Substitutions in a minibinder against an NAD-binding protein from Faecalibaculum rodentium

The starting design was a 93-residue minibinder that laid its first strand alongside a strand of the target, an NAD-binding protein from Faecalibaculum rodentium, and its first helix across a neighbouring hydrophobic patch. All structures and binding outcomes described here were computational estimates, and none was measured.

Target sequence: MKQQILIAGGRTKVKSLALSLAQKGCTITILNKNPDDCQYLAESTPCKVICADATKPYVLEDLSSSLFDSIITLCPRDADNLMICRLAKAVFPGVRTISLVSDLSKKRCSPAWEQTGSSVRLL

Starting binder sequence: MNFFSSVFFAAILLAYEIAKKSGDDPGVYLREDDDNMSAKVEFKGNNVYFYYEGKSEKKEVEFTIEEFEKLLKETGLSPDEFFNKLLKKIEKQ

Backbone model:
């Protein structure tokens, strides 16, 4: 069974990631909110492109009939990536999340629930 | 394991490209849905930091960018070879 991957955000930077994963046989859905970027990605990749804001719960909920094995978040704001990952885990039980964080200066200010004295989950 | 490693590796390569092009300090964070394992790779300055946390152990290793690039070349951009070699380096520490 081919892996089903959702990639949220990343503007046009997502292209190289999507192509690499598609070349490995993955089925890729790109979720991107900028209409111009969506058009570019749809024209330059074999991926399904949805032009919508992944931070809105109804967007992921509308995809709930799909089965995703992994979700990759590439948004420029770390808070958006966190929100998408939380929403995704609620909508897609068992999904794995991978986030690209562009501003490591905020790493030590990660949400407090990651440091509860039990297993730590990093964003 | 093999395919999930490929997804994580592809994200690492994107972060590497960002670090080289923009001068930002990008990082890739992997979260398991059962909370048994997590990993991250962080690019900062001329260094790359790999962190791994399993059920019973945290491990970390630091590379220079040059060492990271050498590892990529030695493993032919193979995710399995890359992570196998990375883990062996961690075990030697």
């Amino acid at each position: 069974m081919k892996q089903q991957i959702l990639i949220a955000g990343g503007r046009t930077k997502v292209k190289s990631l999507a192509l690499s994963l598609a070349q490995k046989g993955c089925t890729i859905t790109i979720l991107n909110k900028n209409p111009d970027d969506c058009q570019y990605l749809a024209e330059s990749t074999p991926c399904k492109v949805i032009c919508a804001d992944a931070t809105k719960p109804y967007v992921l909920e509308d995809l709930s009939s799909s089965l995703f094995d992994s979700i990759i978040t590439l948004c420029p704001r770390d808070a958006d990536n966190l929100m998408i990952c939380r929403l995704a885990k609620a909508v897609f039980p068992g999904v794995r999340t991978i986030s690209l964080v562009s501003d490591l200066s905020k790493k030590r200010c990660s949400p407090a629930w990651e440091q509860t004295g039990s297993s730590v989950r990093l964003l | 394991m093999n395919f999930f490693s490929s997804v994580f590796f592809a994200a690492i390569l994107l972060a590497y490209e960002i670090a080289k092009k923009s001068g930002d300090d990008p990082g890739v964070y992997l979260r398991e849905d059962d909370d048994n394992m997590s990993a991250k790779v962080e690019f900062k300055g001329n260094n790359v930091y790999f962190y791994y946390e399993g059920k019973s152990e945290k491990k970390e290793v630091e590379f220079t960018i040059e060492e990271f690039e050498k590892l990529l070349k030695e493993t032919g951009l193979s995710p399995d070879e890359f992570f196998n070699k990375l883990l062996k380096k961690i075990e030697k520490q």

Binder G27, Y29 and R31 formed backbone hydrogen bonds with target V101, S99 and T97, respectively. On the binder helix, V7 rested against target I72 and I98, and L14 against target L74 and L100. Binder E32 formed a salt bridge with target R96. All substitutions were made in the binder, and each candidate was compared with the baseline, the best design up to that point.

A15Y replaced a first-helix alanine that only grazed target L100. The candidate came out behind in the prediction, and its position on the target could not be modelled reliably. There was probably too little room for an aromatic ring where a methyl group had been.

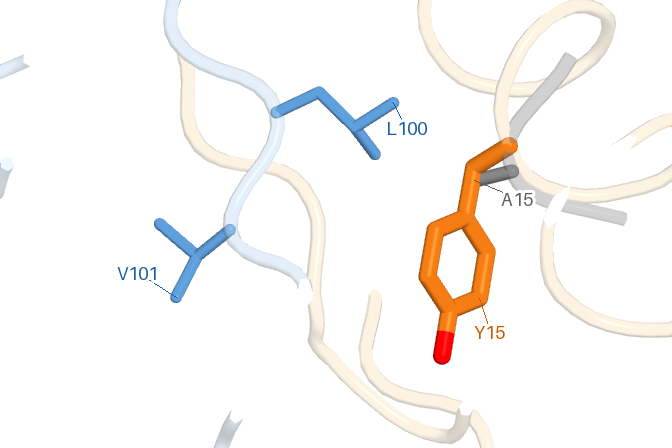
A15Y is overlaid on the earlier pose near target L100 and V101, with the old side chain gray, the new one orange and target residues blue. In every panel, a dashed line is a polar contact in that particular model; a bond that most other predictions lack is treated as absent in the text.

V7W changed the helix valine that lay against target I72 and I98. Predicted affinity was far lower, and no dependable complex emerged. Although tryptophan is also hydrophobic, its bulk likely kept the helix from settling onto the target sheet.

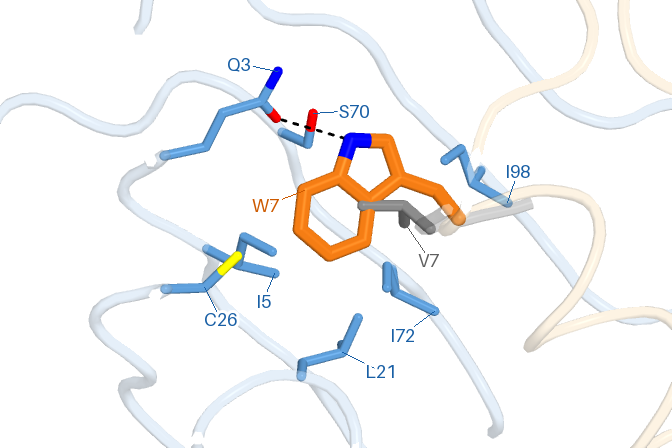
V7W is shown with target residues including I5, L21, I72 and I98.

A15W/G27M altered both the alanine beside target L100 and the strand glycine paired with target V101. The predicted effect was negative, and the binding mode was uncertain. Crowding at position 15 would agree with A15Y, but the methionine could also have disturbed the strand pairing.

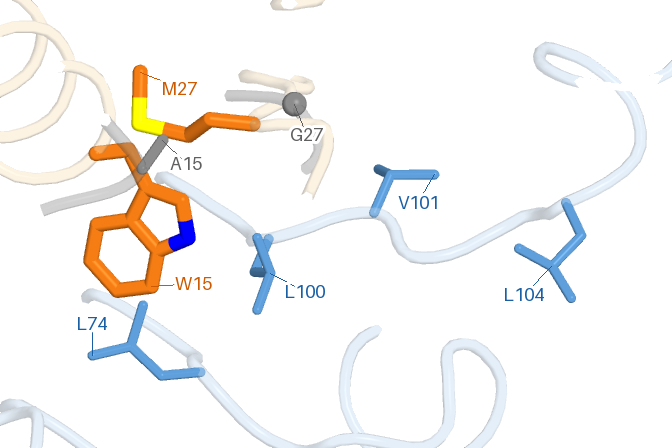
A15W/G27M is shown with target L74, L100, V101 and L104.

Y29P replaced a strand tyrosine that touched target L104 and shared backbone hydrogen bonding with target S99. The result was a large predicted loss, with no reliable placement of the binder. Proline lacks an amide hydrogen and restricts the backbone, so it probably disrupted the pairing between the strands.

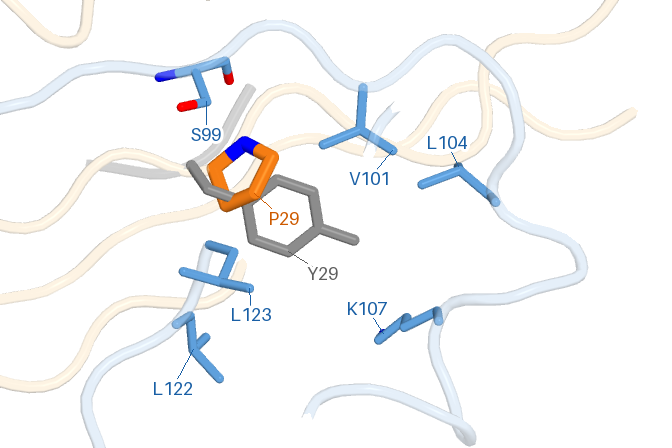
Y29P is overlaid on the earlier pose near target S99, V101 and L104.

F4D exchanged a phenylalanine in the binder's N-terminal loop, which leaned on target R96, for aspartate. This candidate came out far ahead in the prediction and became the baseline. D4 contacted target M1 and hydrogen-bonded to target Q3, while binder F3 moved from target Q3 to R96 and binder S6 met target M1. A short polar side chain apparently gave the loop a better arrangement, with the neighbouring ring taking over the arginine contact.

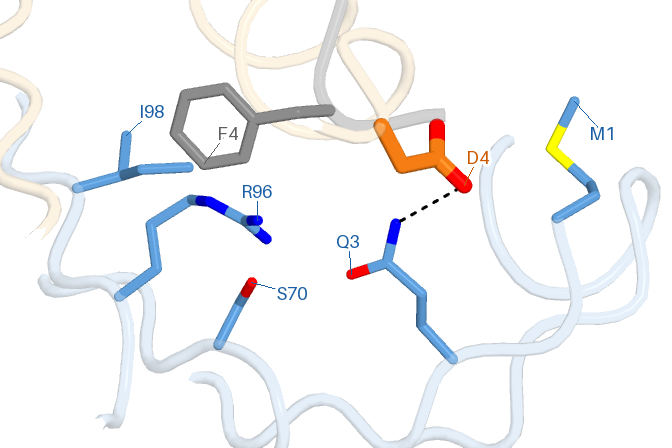
F4D is shown with target M1, Q3, S70, R96 and I98.

E53D shortened a third-strand glutamate that had no persistent contact with the target. Predicted affinity was essentially unchanged, and the baseline was retained. D53 likewise found no partner, which probably explained the tolerance, although binder R31 and D33 drew away from target K89.

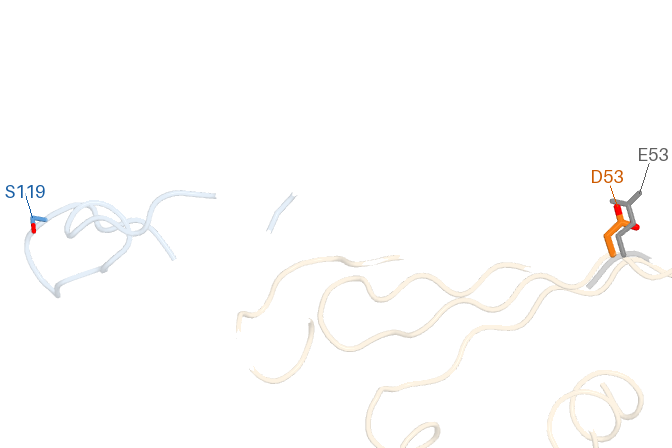
E53D is shown with target S119.

E42G removed a second-strand side chain that rested on target L104. The prediction placed it about level with the baseline, and it was not kept. The glycine scarcely reached L104, the binder shifted, and binder S6 left target M1. The glutamate's contact therefore seemed dispensable.

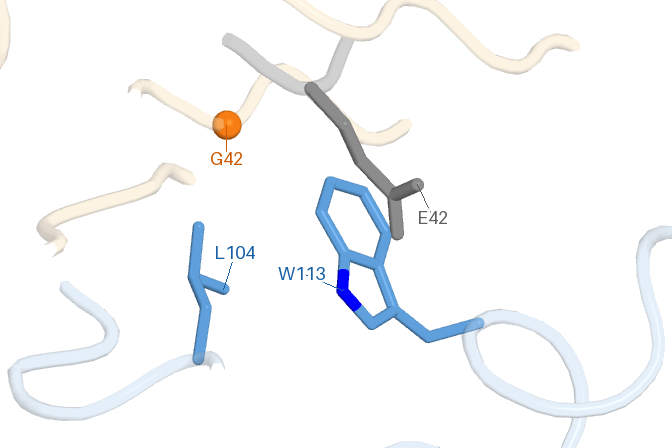
E42G is shown with target L104 and W113.

V28R put arginine in place of a first-strand valine that sat against target L100. The candidate was expected to be a much weaker binder and yielded no trustworthy model of the complex. A long, charged side chain was probably hard to accommodate in this hydrophobic contact beside the paired backbones.

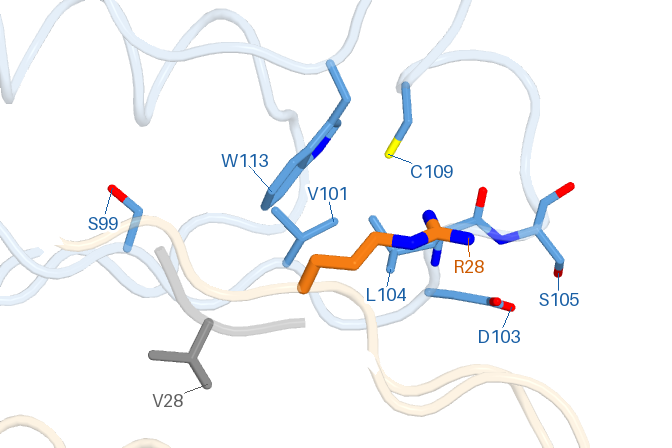
V28R is overlaid on the earlier pose among target residues including S99, V101 and L104.

D4M replaced the loop aspartate that touched target M1 and hydrogen-bonded to target Q3. Predicted affinity was lower, so D4 stayed. Methionine turned to target R96, as phenylalanine had, and contacts of binder S6 with target M1 and binder V7 with target I5 disappeared. Both hydrophobic residues thus trailed aspartate, suggesting that the polar link to Q3 helped position this end of the binder.

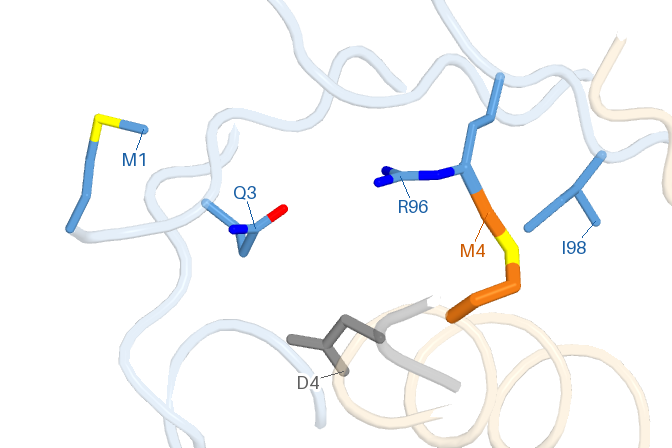
D4M is shown with target M1, Q3, R96 and I98.

D25Y/R31V changed residues at opposite ends of the pairing strand. Binder D25, in the preceding loop, made backbone hydrogen bonds to target D103 and L104, despite sharing the charge of D103. Binder R31 paired with target T97, hydrogen-bonded to the backbone of target G117 and lay near the positive target K89. The predicted effect was strongly negative, and the binder could not be placed with confidence. Lost hydrogen bonds may have outweighed any relief of charge repulsion, but neither substitution could be blamed individually.

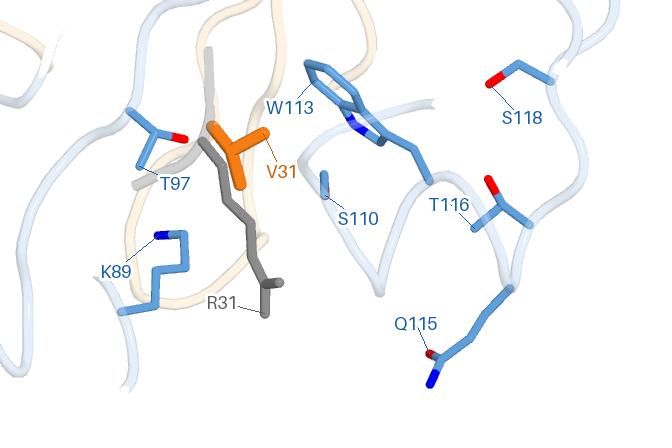
R31V, from D25Y/R31V, is shown with target residues including K89 and T97.

V7P replaced the valine early in the first helix, which in this baseline touched target I5, L21, I72 and I98. It gave a predicted gain and was carried forward with F4D. P7 sat against target Q3 and I5, and binder S6 lost contact with target M1. The contacts alone did not explain the gain. Proline is compact, unlike tryptophan, and is often tolerated near the start of a helix, where it may have steadied the backbone.

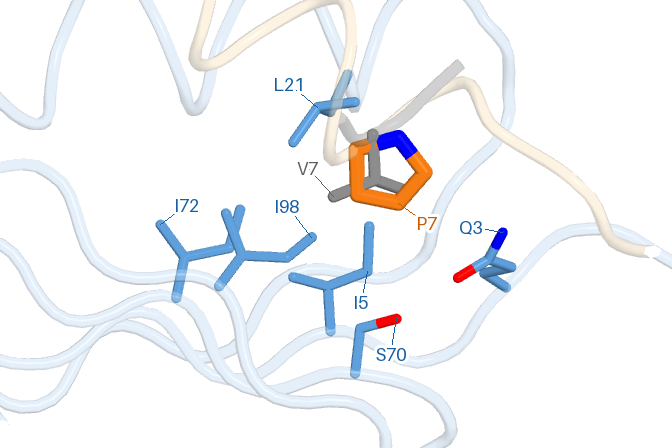
V7P is shown with target Q3, I5, L21, S70, I72 and I98.

R31E reversed the charge of the strand arginine, which paired with target T97, lay near target K89 and now also contacted target L123. The predicted effect was neutral, and R31 was retained. E31 preserved the backbone pairing and formed a salt bridge with K89, but the L123 contact was lost, as were those of binder D25 with target D103 and binder Y29 with target V101. These changes may have offset one another.

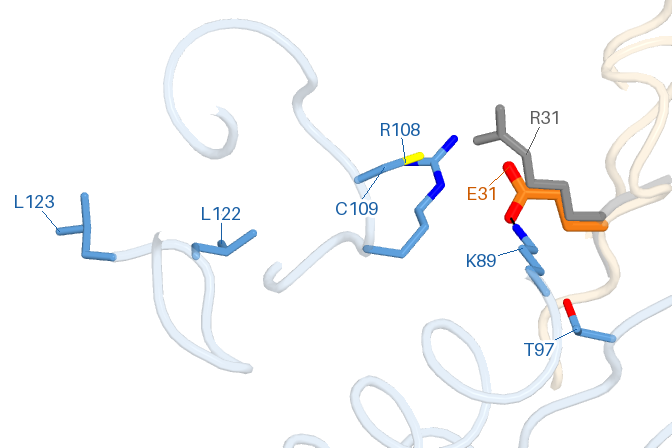
R31E is shown with target residues including K89, T97 and L123.

P26L changed a proline at the start of the first strand that touched target S102. Predicted affinity was higher, and the substitution joined the baseline. The binder shifted, bringing L26 against target L100, which binder L14 no longer touched. Binder I18 reached target K13, binder D25 settled against target L104, and binder D24 withdrew from the similarly charged target D103. Hydrophobic cover for L100 and reduced repulsion were both plausible contributors.

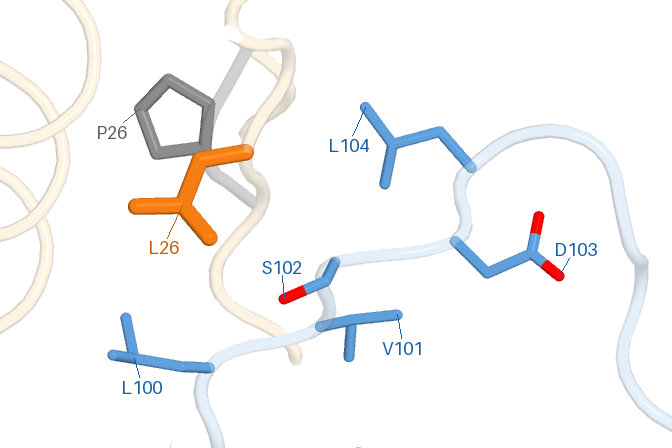
P26L is shown with target L100, V101, S102, D103 and L104.

E32R/M37I replaced the first-strand glutamate that formed a salt bridge with target R96, along with a second-strand methionine that had no lasting target contact. The candidate roughly tied with the baseline in the prediction and was set aside. R32 lay against R96 despite their like charges, I37 stayed out of the interface, and binder K44 left target L104. The salt bridge appeared inessential, unless M37I compensated for its loss.

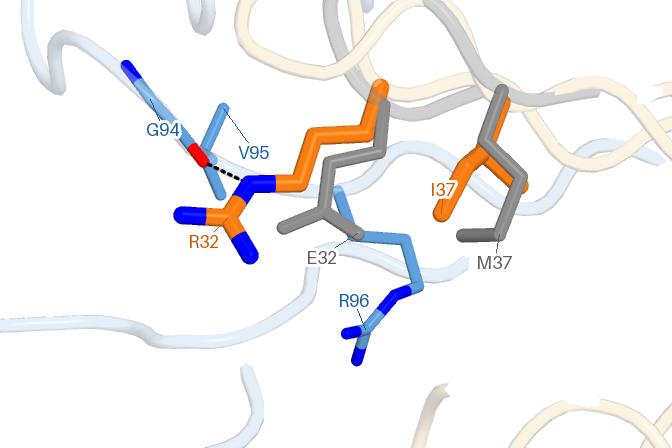
E32R/M37I is shown near target G94, V95 and R96, with the old binder overlaid on the new pose.

Y49W enlarged a third-strand tyrosine that did not consistently reach the target. There was no appreciable predicted change, so tyrosine remained. W49 met target R108, which also formed salt bridges with binder E42 and E62 but came near the positive binder K44. Repulsion and the cost of stripping water from charged groups may have cancelled the added contacts.

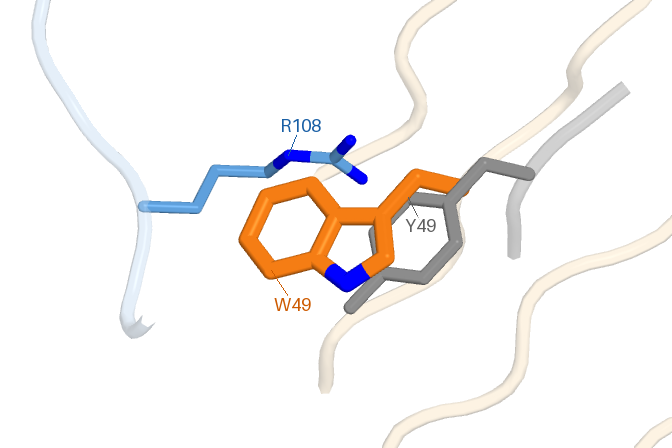
Y49W is shown with target R108.

E42D/L87E shortened the second-strand glutamate resting on target L104 and replaced a third-helix leucine that had no regular target contact. The pair came out ahead in the prediction and was adopted. D42 still touched L104, and E87 remained outside the interface. Binder Y29 traded target V101 for C109, S110 and P111, while contacts of binder F3 with target R96 and binder K44 with target L104 were lost. The new packing around Y29 may have helped, but the gain could not be assigned to either substitution.

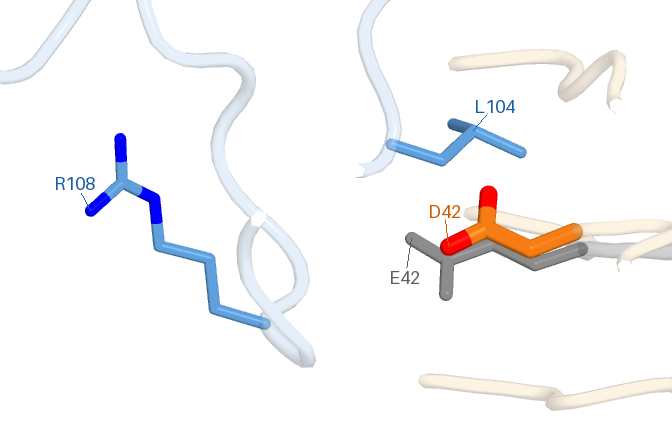
E42D, from E42D/L87E, is shown with target L104 and R108.

The best design overall carried F4D/V7P/P26L/E42D/L87E. It was expected to be a much stronger binder than the starting design, and its interface was modelled with confidence.

Final binder sequence: MNFDSSPFFAAILLAYEIAKKSGDDLGVYLREDDDNMSAKVDFKGNNVYFYYEGKSEKKEVEFTIEEFEKLLKETGLSPDEFFNKLEKKIEKQ

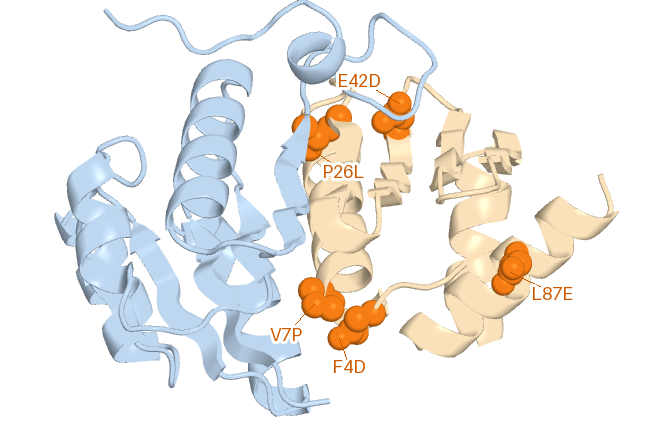
The final complex is shown with the target in pale blue, the binder in pale orange and side chains that differ from the start as orange spheres.

Taken together, the predictions favored a binder whose strand paired with target T97, S99 and V101 through the backbone at positions 31, 29 and 27. Hydrophobic side chains accompanied that pairing, with binder L26 on target L100, valine at position 28, and binder F8 and L30 on target I98. Along the helix, binder A10 and L14 covered target L21, L17 and L74. The preferred N-terminal arrangement had a short hydrogen-bond acceptor at position 4 facing target Q3 and a compact proline at position 7 beside target I5. Binder Y29 supplied an aromatic surface for the target loop around C109, and D42 and E87 were supported only as a pair.

The predictions disfavored bulky aromatics at binder positions 7 and 15, large hydrophobic residues at 4, arginine at 28, proline at 29 and the combination D25Y/R31V. Candidates that added or removed salt bridges with target K89, R96 or R108 often changed little, suggesting that this target rewarded intact strand pairing and well-fitted side chains more than extra charge pairs at the rim.